# Mutating a minibinder against an autophagy-related protein

The target is a eukaryotic autophagy-related protein, and the starting design is a 94-residue minibinder. All structures and outcomes here are computed predictions, with no experiment behind them.

Target sequence: MAKSSFKLEHPLERRQAEADRIREKYPDRIPIIVEKAERSDIPDIDKKKYLVPADLTVGQFVYVVRKRIKLSAEKAIFVFVKNTLPPTAALMSAIYEENKDKDGFLYMTCSGENTFGSPLL

Starting design: EDEDEDEDEDEEDEDGWVRIAPLPLTRPFRLINEIDAIAAKHGFIFVPYDLFNDNGLPVFAVVGNADEDSEEGQEALREIRRLYREARREFRKQ

A model of the two together, with the target as the first chain:
């Protein structure tokens, strides 16, 4: 797995301290680091650090990401966790508990390409 | 989601964190959850490309190890397409 640029830019100790701080400040939110996949043509994501309501679903989060980057209606976006597409109906809190990094953040990768199947139009 | 509740918009924290506003689980999103359940039952992974765009075209991908050529698999895909079209219609009403 290619390393997160956020992880490369920030030492583990600092990431852990930030996660601890932000979880204390916003205990009802899920802290997520969202990054664009290396070869994706989607617009750049201007902010990497997100706090989402614990009861938001993956599908709702994808909707929010699309709106934020203003992706054209004909363009796809896929949001991966550990190279896997999470179930659309899953709660972000459940995804977090199963997939959080040792630093306390949930890492997600956005891509405009589906490497696992073909679109049904 | 209610227009009068738009006051809970996303905010950017001074710390560089974006706080995502609460988003109600309205009927279009609940229909997507039903699709996900059907897909999981048959070994498909439902991935909507453009969940609720205004152009009316359903764009989604189904991935997984399910036998797409089986009679049961094809029936599941037909139901998924039907529900997706309804979810898009419901979203437009909002």
């Amino acid at each position: 797995m290619a390393k997160s640029s956020f992880k490369l830019e920030h030492p583990l100790e600092r990431r852990q301290a930030e996660a601890d701080r932000i979880r204390e400040k916003y205990p009802d939110r899920i802290p997520i680091i969202v990054e664009k996949a290396e070869r994706s043509d989607i617009p750049d994501i201007d902010k990497k650090k997100y706090l989402v309501p614990a009861d938001l679903t993956v599908g709702q989060f994808v909707y929010v990401v699309r709106k934020r980057i203003k992706l054209s209606a004909e363009k796809a976006i896929f949001v991966f966790v550990k190279n896997t597409l999470p179930p659309t109906a899953a709660l972000m809190s459940a995804i977090y508990e199963e997939n959080k990094d040792k630093d306390g953040f949930l890492y997600m990768t956005c891509s405009g390409e589906n490497t696992f199947g073909s679109p049904l139009l | 989601e209610d227009e009068d509740e738009d006051e809970d918009e996303d905010e950017e924290d001074e710390d560089g964190w974006v706080r995502i506003a609460p988003l109600p689980l309205t009927r279009p999103f609940r229909l997507i959850n039903e699709i996900d359940a059907i897909a999981a039952k048959h070994g498909f992974i439902f991935v909507p490309y453009d969940l609720f765009n205004d152009n009316g075209l359903p764009v989604f991908a189904v991935v997984g190890n399910a036998d797409e050529d089986s009679e049961e698999g094809q029936e599941a895909l037909r139901e998924i397409r039907r529900l997706y079209r309804e979810a898009r219609r419901e979203f437009r009403k909002q």

The binder pairs a strand with target Lys49 and Leu51, setting its Trp17 and Ile20 against largely nonpolar patches. Binder Leu23, Phe29, Phe52 and Phe91 gather around Tyr63 on a target helix. Further along, binder Asn33 and Asp36 meet the target loop carrying Thr88 and Ala89, while binder Phe60 lies against Leu120 in the target's tail.

## Round 1

The mutations are L23P, D50I and F60Y. Loop residue Leu23 touches target Leu56, Gln60 and Tyr63, loop residue Asp50 grazes target Ala73, and strand residue Phe60 pairs backbones with target Leu120.

The variant is predicted to bind less strongly than the starting design. The pose shifts, Pro23 loses target Leu56 and the backbone hydrogen bond to target Gln60, and Tyr60 makes no lasting contact. Proline's constrained backbone may distort the loop, though its effect is not isolated.

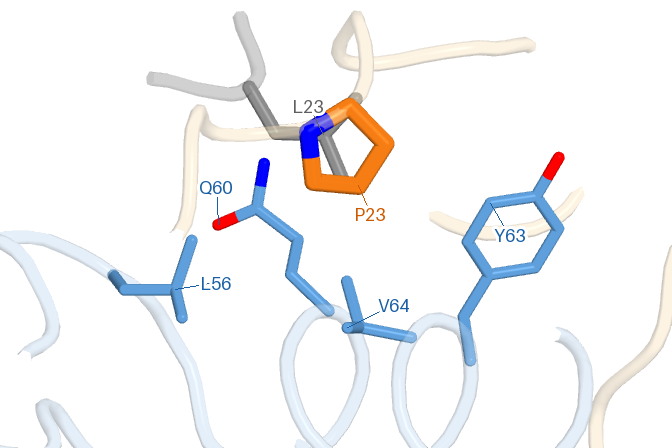
L23P beside target Leu56, Gln60, Tyr63 and Val64, with the old side chain gray, the new one orange and target residues blue. Only one of the repeated predictions is pictured each time, with dashes for its possible hydrogen bonds; the text follows the consensus of the predictions, so the two can differ.

## Round 2

D10W, I20W and D50W put tryptophan at three loop positions. Asp10 has no stable contact and Asp50 brushes target Ala73, while Ile20 nestles among target Tyr50, Val52, Pro53 and Val64.

The modelled interaction with the target suffers badly, and no reliable pose emerges. Tryptophan may be too large for the space Ile20 fills, but the other mutations could contribute.

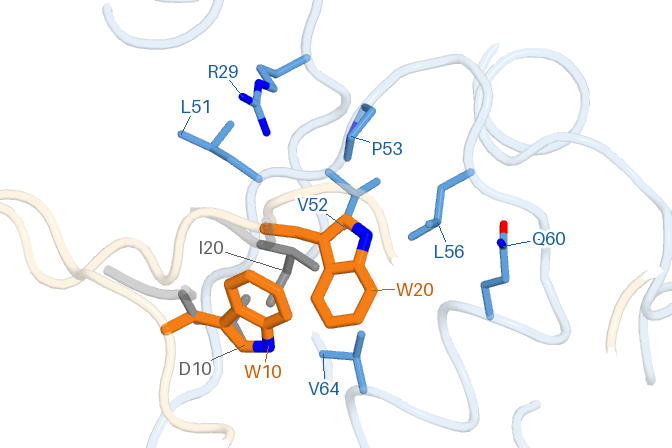
I20W and D10W, with target Leu51, Val52, Pro53 and Val64 among the residues drawn.

## Round 3

D36I replaces a helix aspartate that hydrogen-bonds to the backbone of target Thr88 and Ala89.

Entry note: this variant is expected to bind far less tightly than the current lead. It cannot be placed with confidence. A carboxylate can accept hydrogen bonds from backbone amides and an isoleucine side chain cannot, so the mutation probably removes a polar anchor.

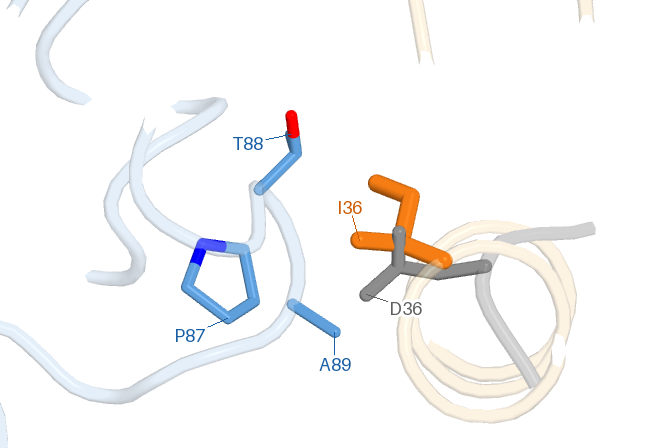
D36I next to target Pro87, Thr88 and Ala89.

## Round 4

W17M changes a strand tryptophan that hydrogen-bonds to target Glu18 and lies against target Ile22, Pro31, Lys49, Tyr50, Leu51 and Phe105.

Predicted affinity after W17M: sharply reduced. The binding geometry becomes uncertain. Methionine is hydrophobic, but it likely cannot fill this pocket as the broad indole does, and it has no ring NH to offer the glutamate.

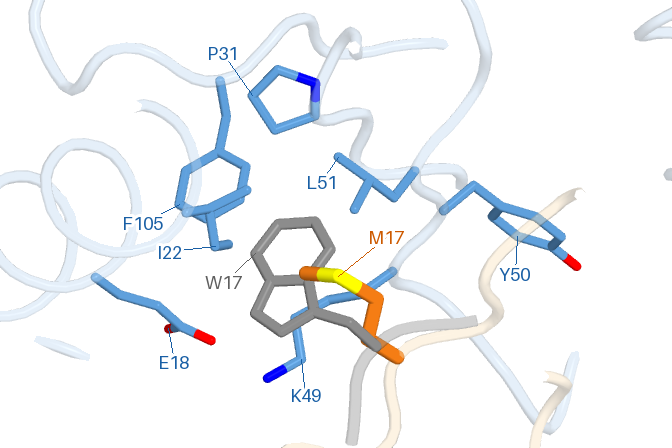
W17M among target Glu18, Ile22, Pro31, Leu51 and Phe105.

## Round 5

L23Y, F29M and N33V go in together. Leu23 and helix residue Phe29 both lean on target Gln60 and Tyr63, and Asn33, a turn further along the binder helix, touches target Ala89.

By the prediction, this variant probably binds less strongly than the current lead. With no dependable pose, contacts cannot show whether the cost comes from added bulk, the lost ring or the lost amide.

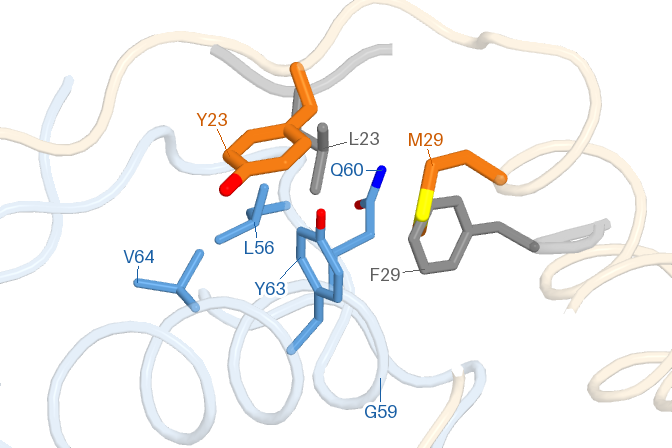
L23Y and F29M near target Leu56, Gly59, Gln60 and Tyr63.

## Round 6

This round combines P24T, F29H and N55L. The loop backbone at Pro24 hydrogen-bonds to target Gln60, Phe29 rests on target Gln60 and Tyr63, and loop residue Asn55 has no lasting partner.

The computed interaction suffers greatly, leaving no trustworthy pose. The more polar histidine may be a poor substitute for phenylalanine against the target helix, though the three mutations cannot be separated.

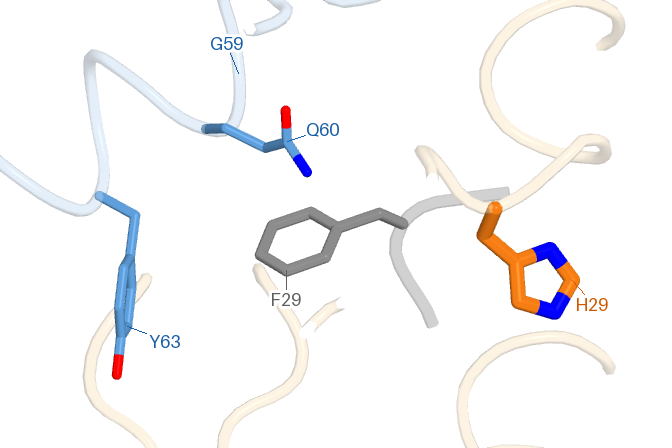
F29H beside target Gly59, Gln60 and Tyr63.

## Round 7

P24A alone changes the loop proline whose backbone bonds to target Gln60.

Entry note: the variant is predicted to bind about as tightly as the current lead, which stays in place. Ala24 makes the same backbone hydrogen bond, suggesting that this contact does not need the proline ring.

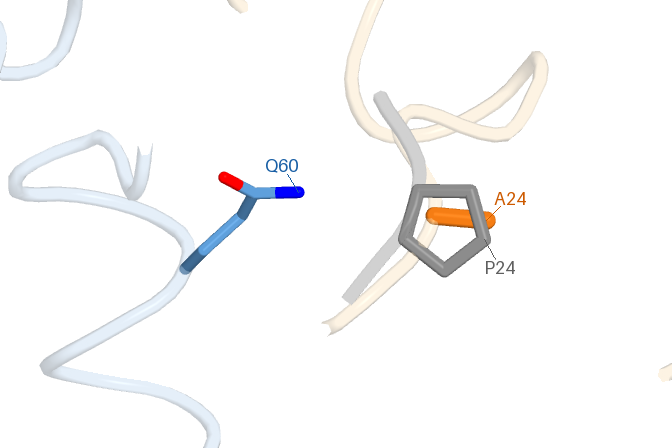
P24A with target Gln60.

## Round 8

The mutations are D50E, V59W and F91W. Asp50 skims target Ala73, strand residue Val59 has no consistent contact, and helix residue Phe91 sits against target Tyr63.

Modelled affinity after these mutations: greatly reduced. The binder finds no convincing placement. Crowding by either new tryptophan is possible, but there are no contacts to confirm it.

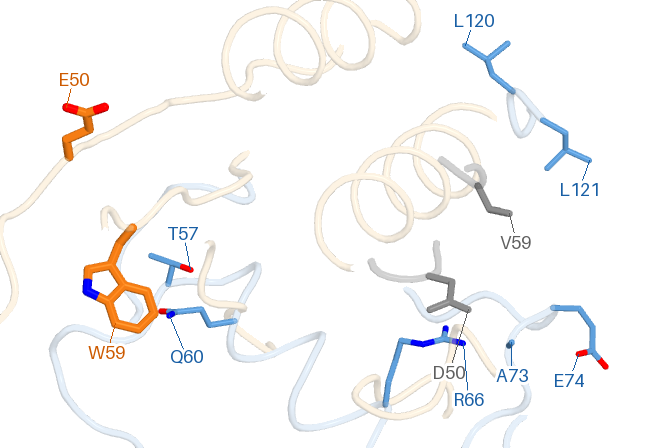
V59W and D50E laid onto the earlier design's pose, with target residues including Arg66, Ala73, Glu74 and Leu120.

## Round 9

F91G removes the binder ring that reaches from the third helix to target Tyr63.

The F91G variant is expected to bind less strongly. Gly91 makes no persistent contact, although binder Leu51 now meets target Tyr63 and binder Pro22 meets target Pro53. These gains apparently fail to replace the aromatic packing, and glycine may also loosen the helix.

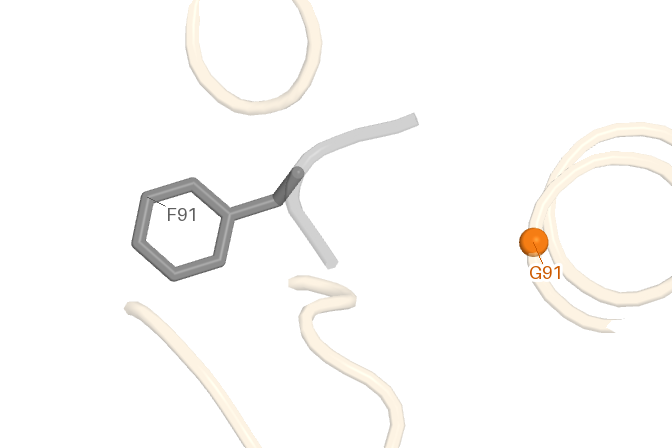
F91G with the old binder laid onto the new pose and no target residue close enough to draw.

## Round 10

R19Y, P24Y and V63F are combined. Strand residue Arg19 lies along target Tyr26 and Leu51, the Pro24 backbone bonds to target Gln60, and loop residue Val63 just reaches target Asn114.

The predicted interaction suffers severely, and the pose is unresolved. Any of the new rings might be hard to accommodate, so the cause remains open.

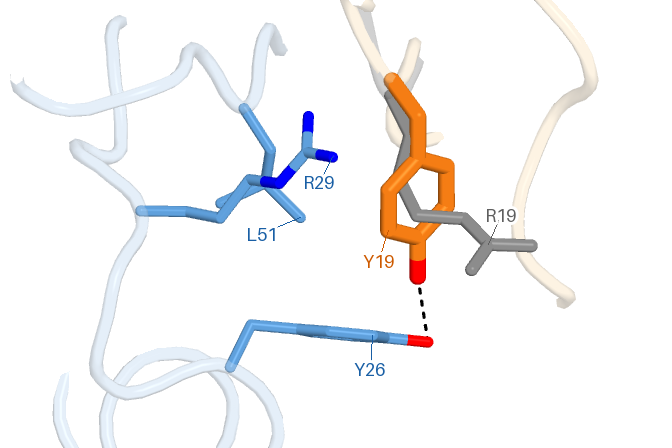
R19Y near target Tyr26, Arg29 and Leu51.

## Round 11

D36P returns to the helix aspartate that holds the backbone of target Thr88 and Ala89.

Entry note: the variant is computed to bind far less tightly than the current lead, with no credible pose. Proline may bend the helix, but since isoleucine also fares badly here, the missing carboxylate is the simpler shared explanation.

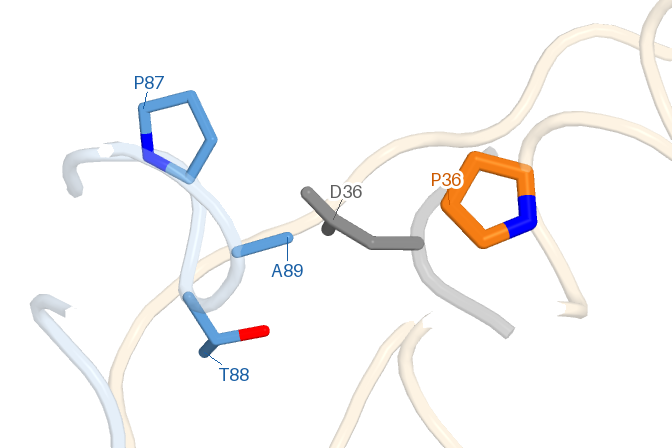
D36P beside target Pro87, Thr88 and Ala89.

## Round 12

N55I makes a binder loop position hydrophobic. The original asparagine has no regular contact with the target.

Predicted affinity after N55I: essentially unchanged, so the starting design remains the current lead. Ile55 does reach target Ala73, but this small contact seems to add little.

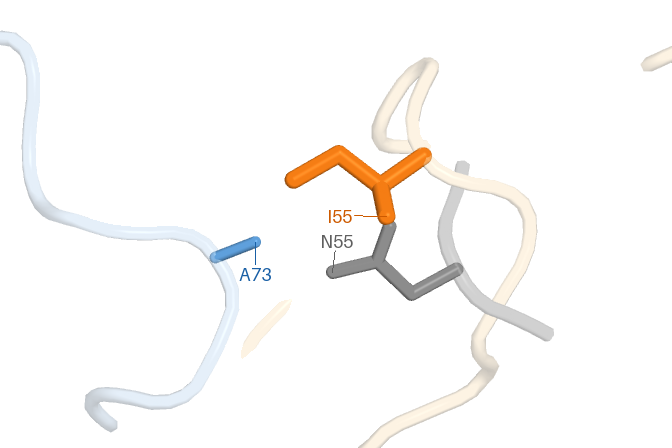
N55I with target Ala73.

## Round 13

The mutations are L23M, V47D and N55D. Leu23 contacts target Leu56, Gln60 and Tyr63, strand residue Val47 rests on target Phe78 and Leu85, and Asn55 has no fixed partner.

The variant is predicted to bind more strongly and becomes the current lead. Met23 keeps leucine's contacts, and Asp55 forms nothing stable. Asp47 makes a salt bridge with target Arg66, hydrogen-bonds to the backbone of target Ile77, and touches target Ala76 and Phe78. Elsewhere, binder Asn33 gains a hydrogen bond to target Thr88, while binder Asp36 loses its bond to target Ala89.

Asp47 is a plausible contributor, since it engages polar groups that valine's side chain cannot, but no variant tests it alone.

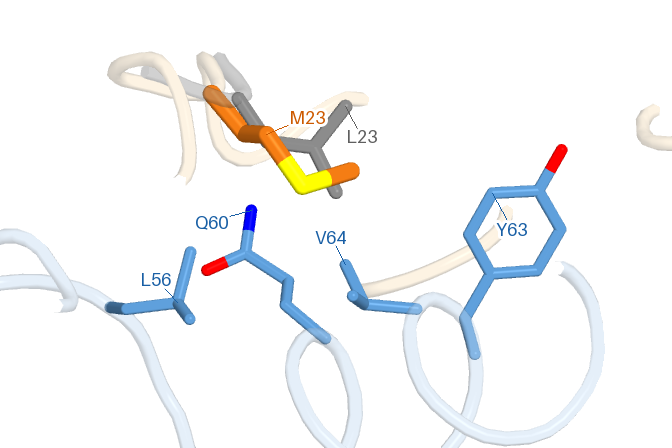
L23M against target Leu56, Gln60, Tyr63 and Val64.

## Round 14

Y49G, F52E and V59H are made on the new lead. Here loop residue Tyr49 lies against target Gly59, Val62, Tyr63 and Arg66, hydrogen-bonding to that glycine's backbone. Loop residue Phe52 grazes target Ala73, and Val59 has no lasting contact.

The modelled interaction benefits, and all three mutations are carried forward. Gly49 only brushes target Arg66, but Glu52 hydrogen-bonds to target Tyr63. His59 bonds to the backbone of target Glu74 and settles against target Lys75 and Ala76, and binder Ile45 picks up target Phe78. The new polar contacts may outweigh the lost tyrosine packing, or glycine may let the loop rearrange; their shares are unknown.

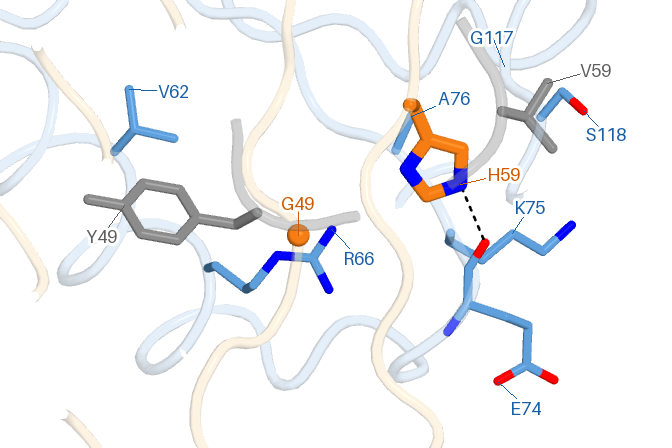
Y49G and V59H with target Val62, Arg66, Glu74, Lys75 and Ala76.

## Round 15

M23Y replaces the loop methionine that fits against target Leu56, Gln60 and Tyr63.

Entry note: this variant is predicted to bind far less tightly than the current lead. Tyr23 keeps target Leu56 and Gln60 but trades target Tyr63 for Val64. Binder Asn33 also loses its hydrogen bonds to target Thr88 and Ala89. The rigid ring may fit less well than an aliphatic chain and disturb the neighboring binder helix.

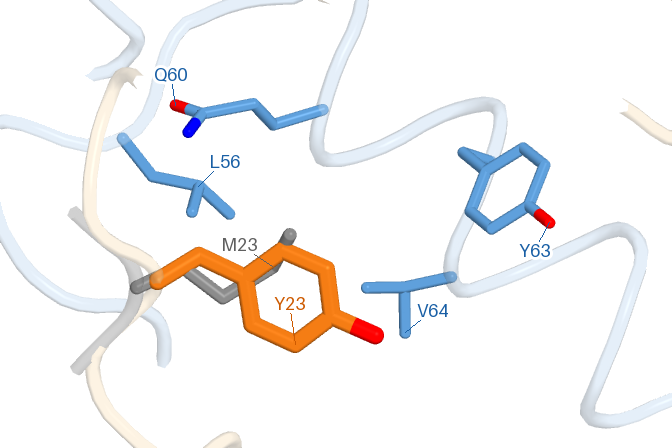
M23Y beside target Leu56, Gln60, Tyr63 and Val64.

## Round 16

D55N restores the original loop asparagine. In the current lead, Asp55 makes only glancing contact with target Ala73.

Computed affinity after D55N: improved, and the variant becomes the current lead. Asn55 merely brushes target Ala73 and Glu74, but binder Phe60 and Val62 gain backbone hydrogen bonds to target Leu120 and Ser118, respectively. Some polar contacts from binder Glu12 and Asp13 disappear.

Removing a negative charge near target Glu74 may relieve repulsion, which fits the similar showing of uncharged asparagine and isoleucine in round 12. The result also suggests that round 13 improves despite N55D.

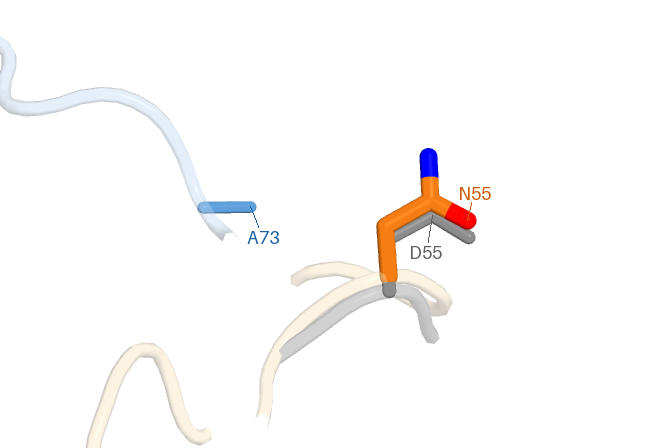
D55N near target Ala73.

## Round 17

N33I changes a helix asparagine that now hydrogen-bonds to target Thr88 and the backbone of target Ala89.

The N33I variant is expected to bind much less strongly and is not kept. Ile33 still touches target Ala89, but the hydrogen bonds are gone, and binder Phe44 and Phe60 lose interactions with target Leu120. Packing alone apparently cannot replace the amide at this loop.

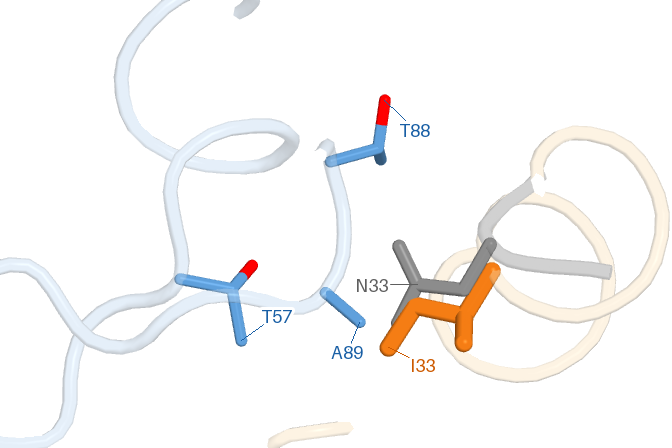
N33I with target Thr57, Thr88 and Ala89.

## The final design

The best design comes from round 16. It carries L23M, V47D, Y49G, F52E and V59H, with position 55 back to asparagine. Its interface is modelled with confidence, and its predicted binding is far better than that of the start.

Final sequence: EDEDEDEDEDEEDEDGWVRIAPMPLTRPFRLINEIDAIAAKHGFIFDPGDLENDNGLPHFAVVGNADEDSEEGQEALREIRRLYREARREFRKQ

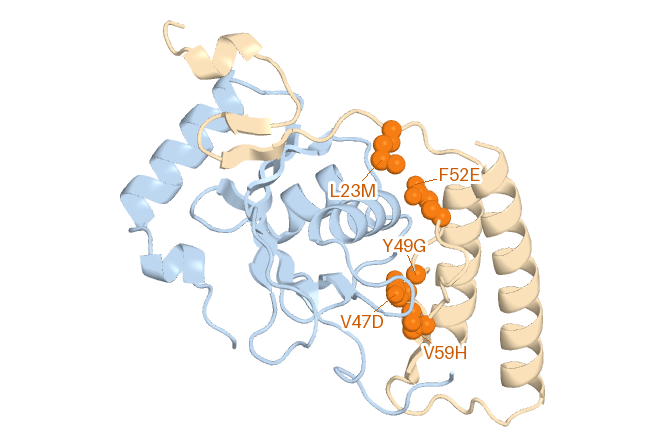
The whole final complex, with the target pale blue, the binder pale orange and side chains that differ from the start as orange spheres.

## What this target wants from a binder

The predictions favor a paired binder strand with tryptophan at position 17, filling the pocket by target Ile22 and Phe105 and bonding to target Glu18. Binder Ile20 occupies the neighboring patch, though its replacement is tested only in combination. Against target Gln60 and Tyr63, they favor leucine or methionine at binder position 23 and phenylalanine at 91, with less direct support for phenylalanine at 29.

At the target's Thr88 and Ala89 loop, the preference is for hydrogen-bonding side chains, supplied by binder Asn33 and Asp36. The best model adds further polar pairings: binder Asp47 with target Arg66, binder Glu52 with target Tyr63 and Lys67, and binder His59 with the backbone of target Glu74. These arrive in groups of mutations, so their individual worth is uncertain.

The predictions argue against methionine at binder position 17, tyrosine at 23, glycine at 91, nonpolar replacements at 33 or 36, and aspartate at 55. Adding several large aromatic residues at once also fares poorly. Alanine at 24 and isoleucine at 55 are tolerated in the starting design but bring no predicted gain.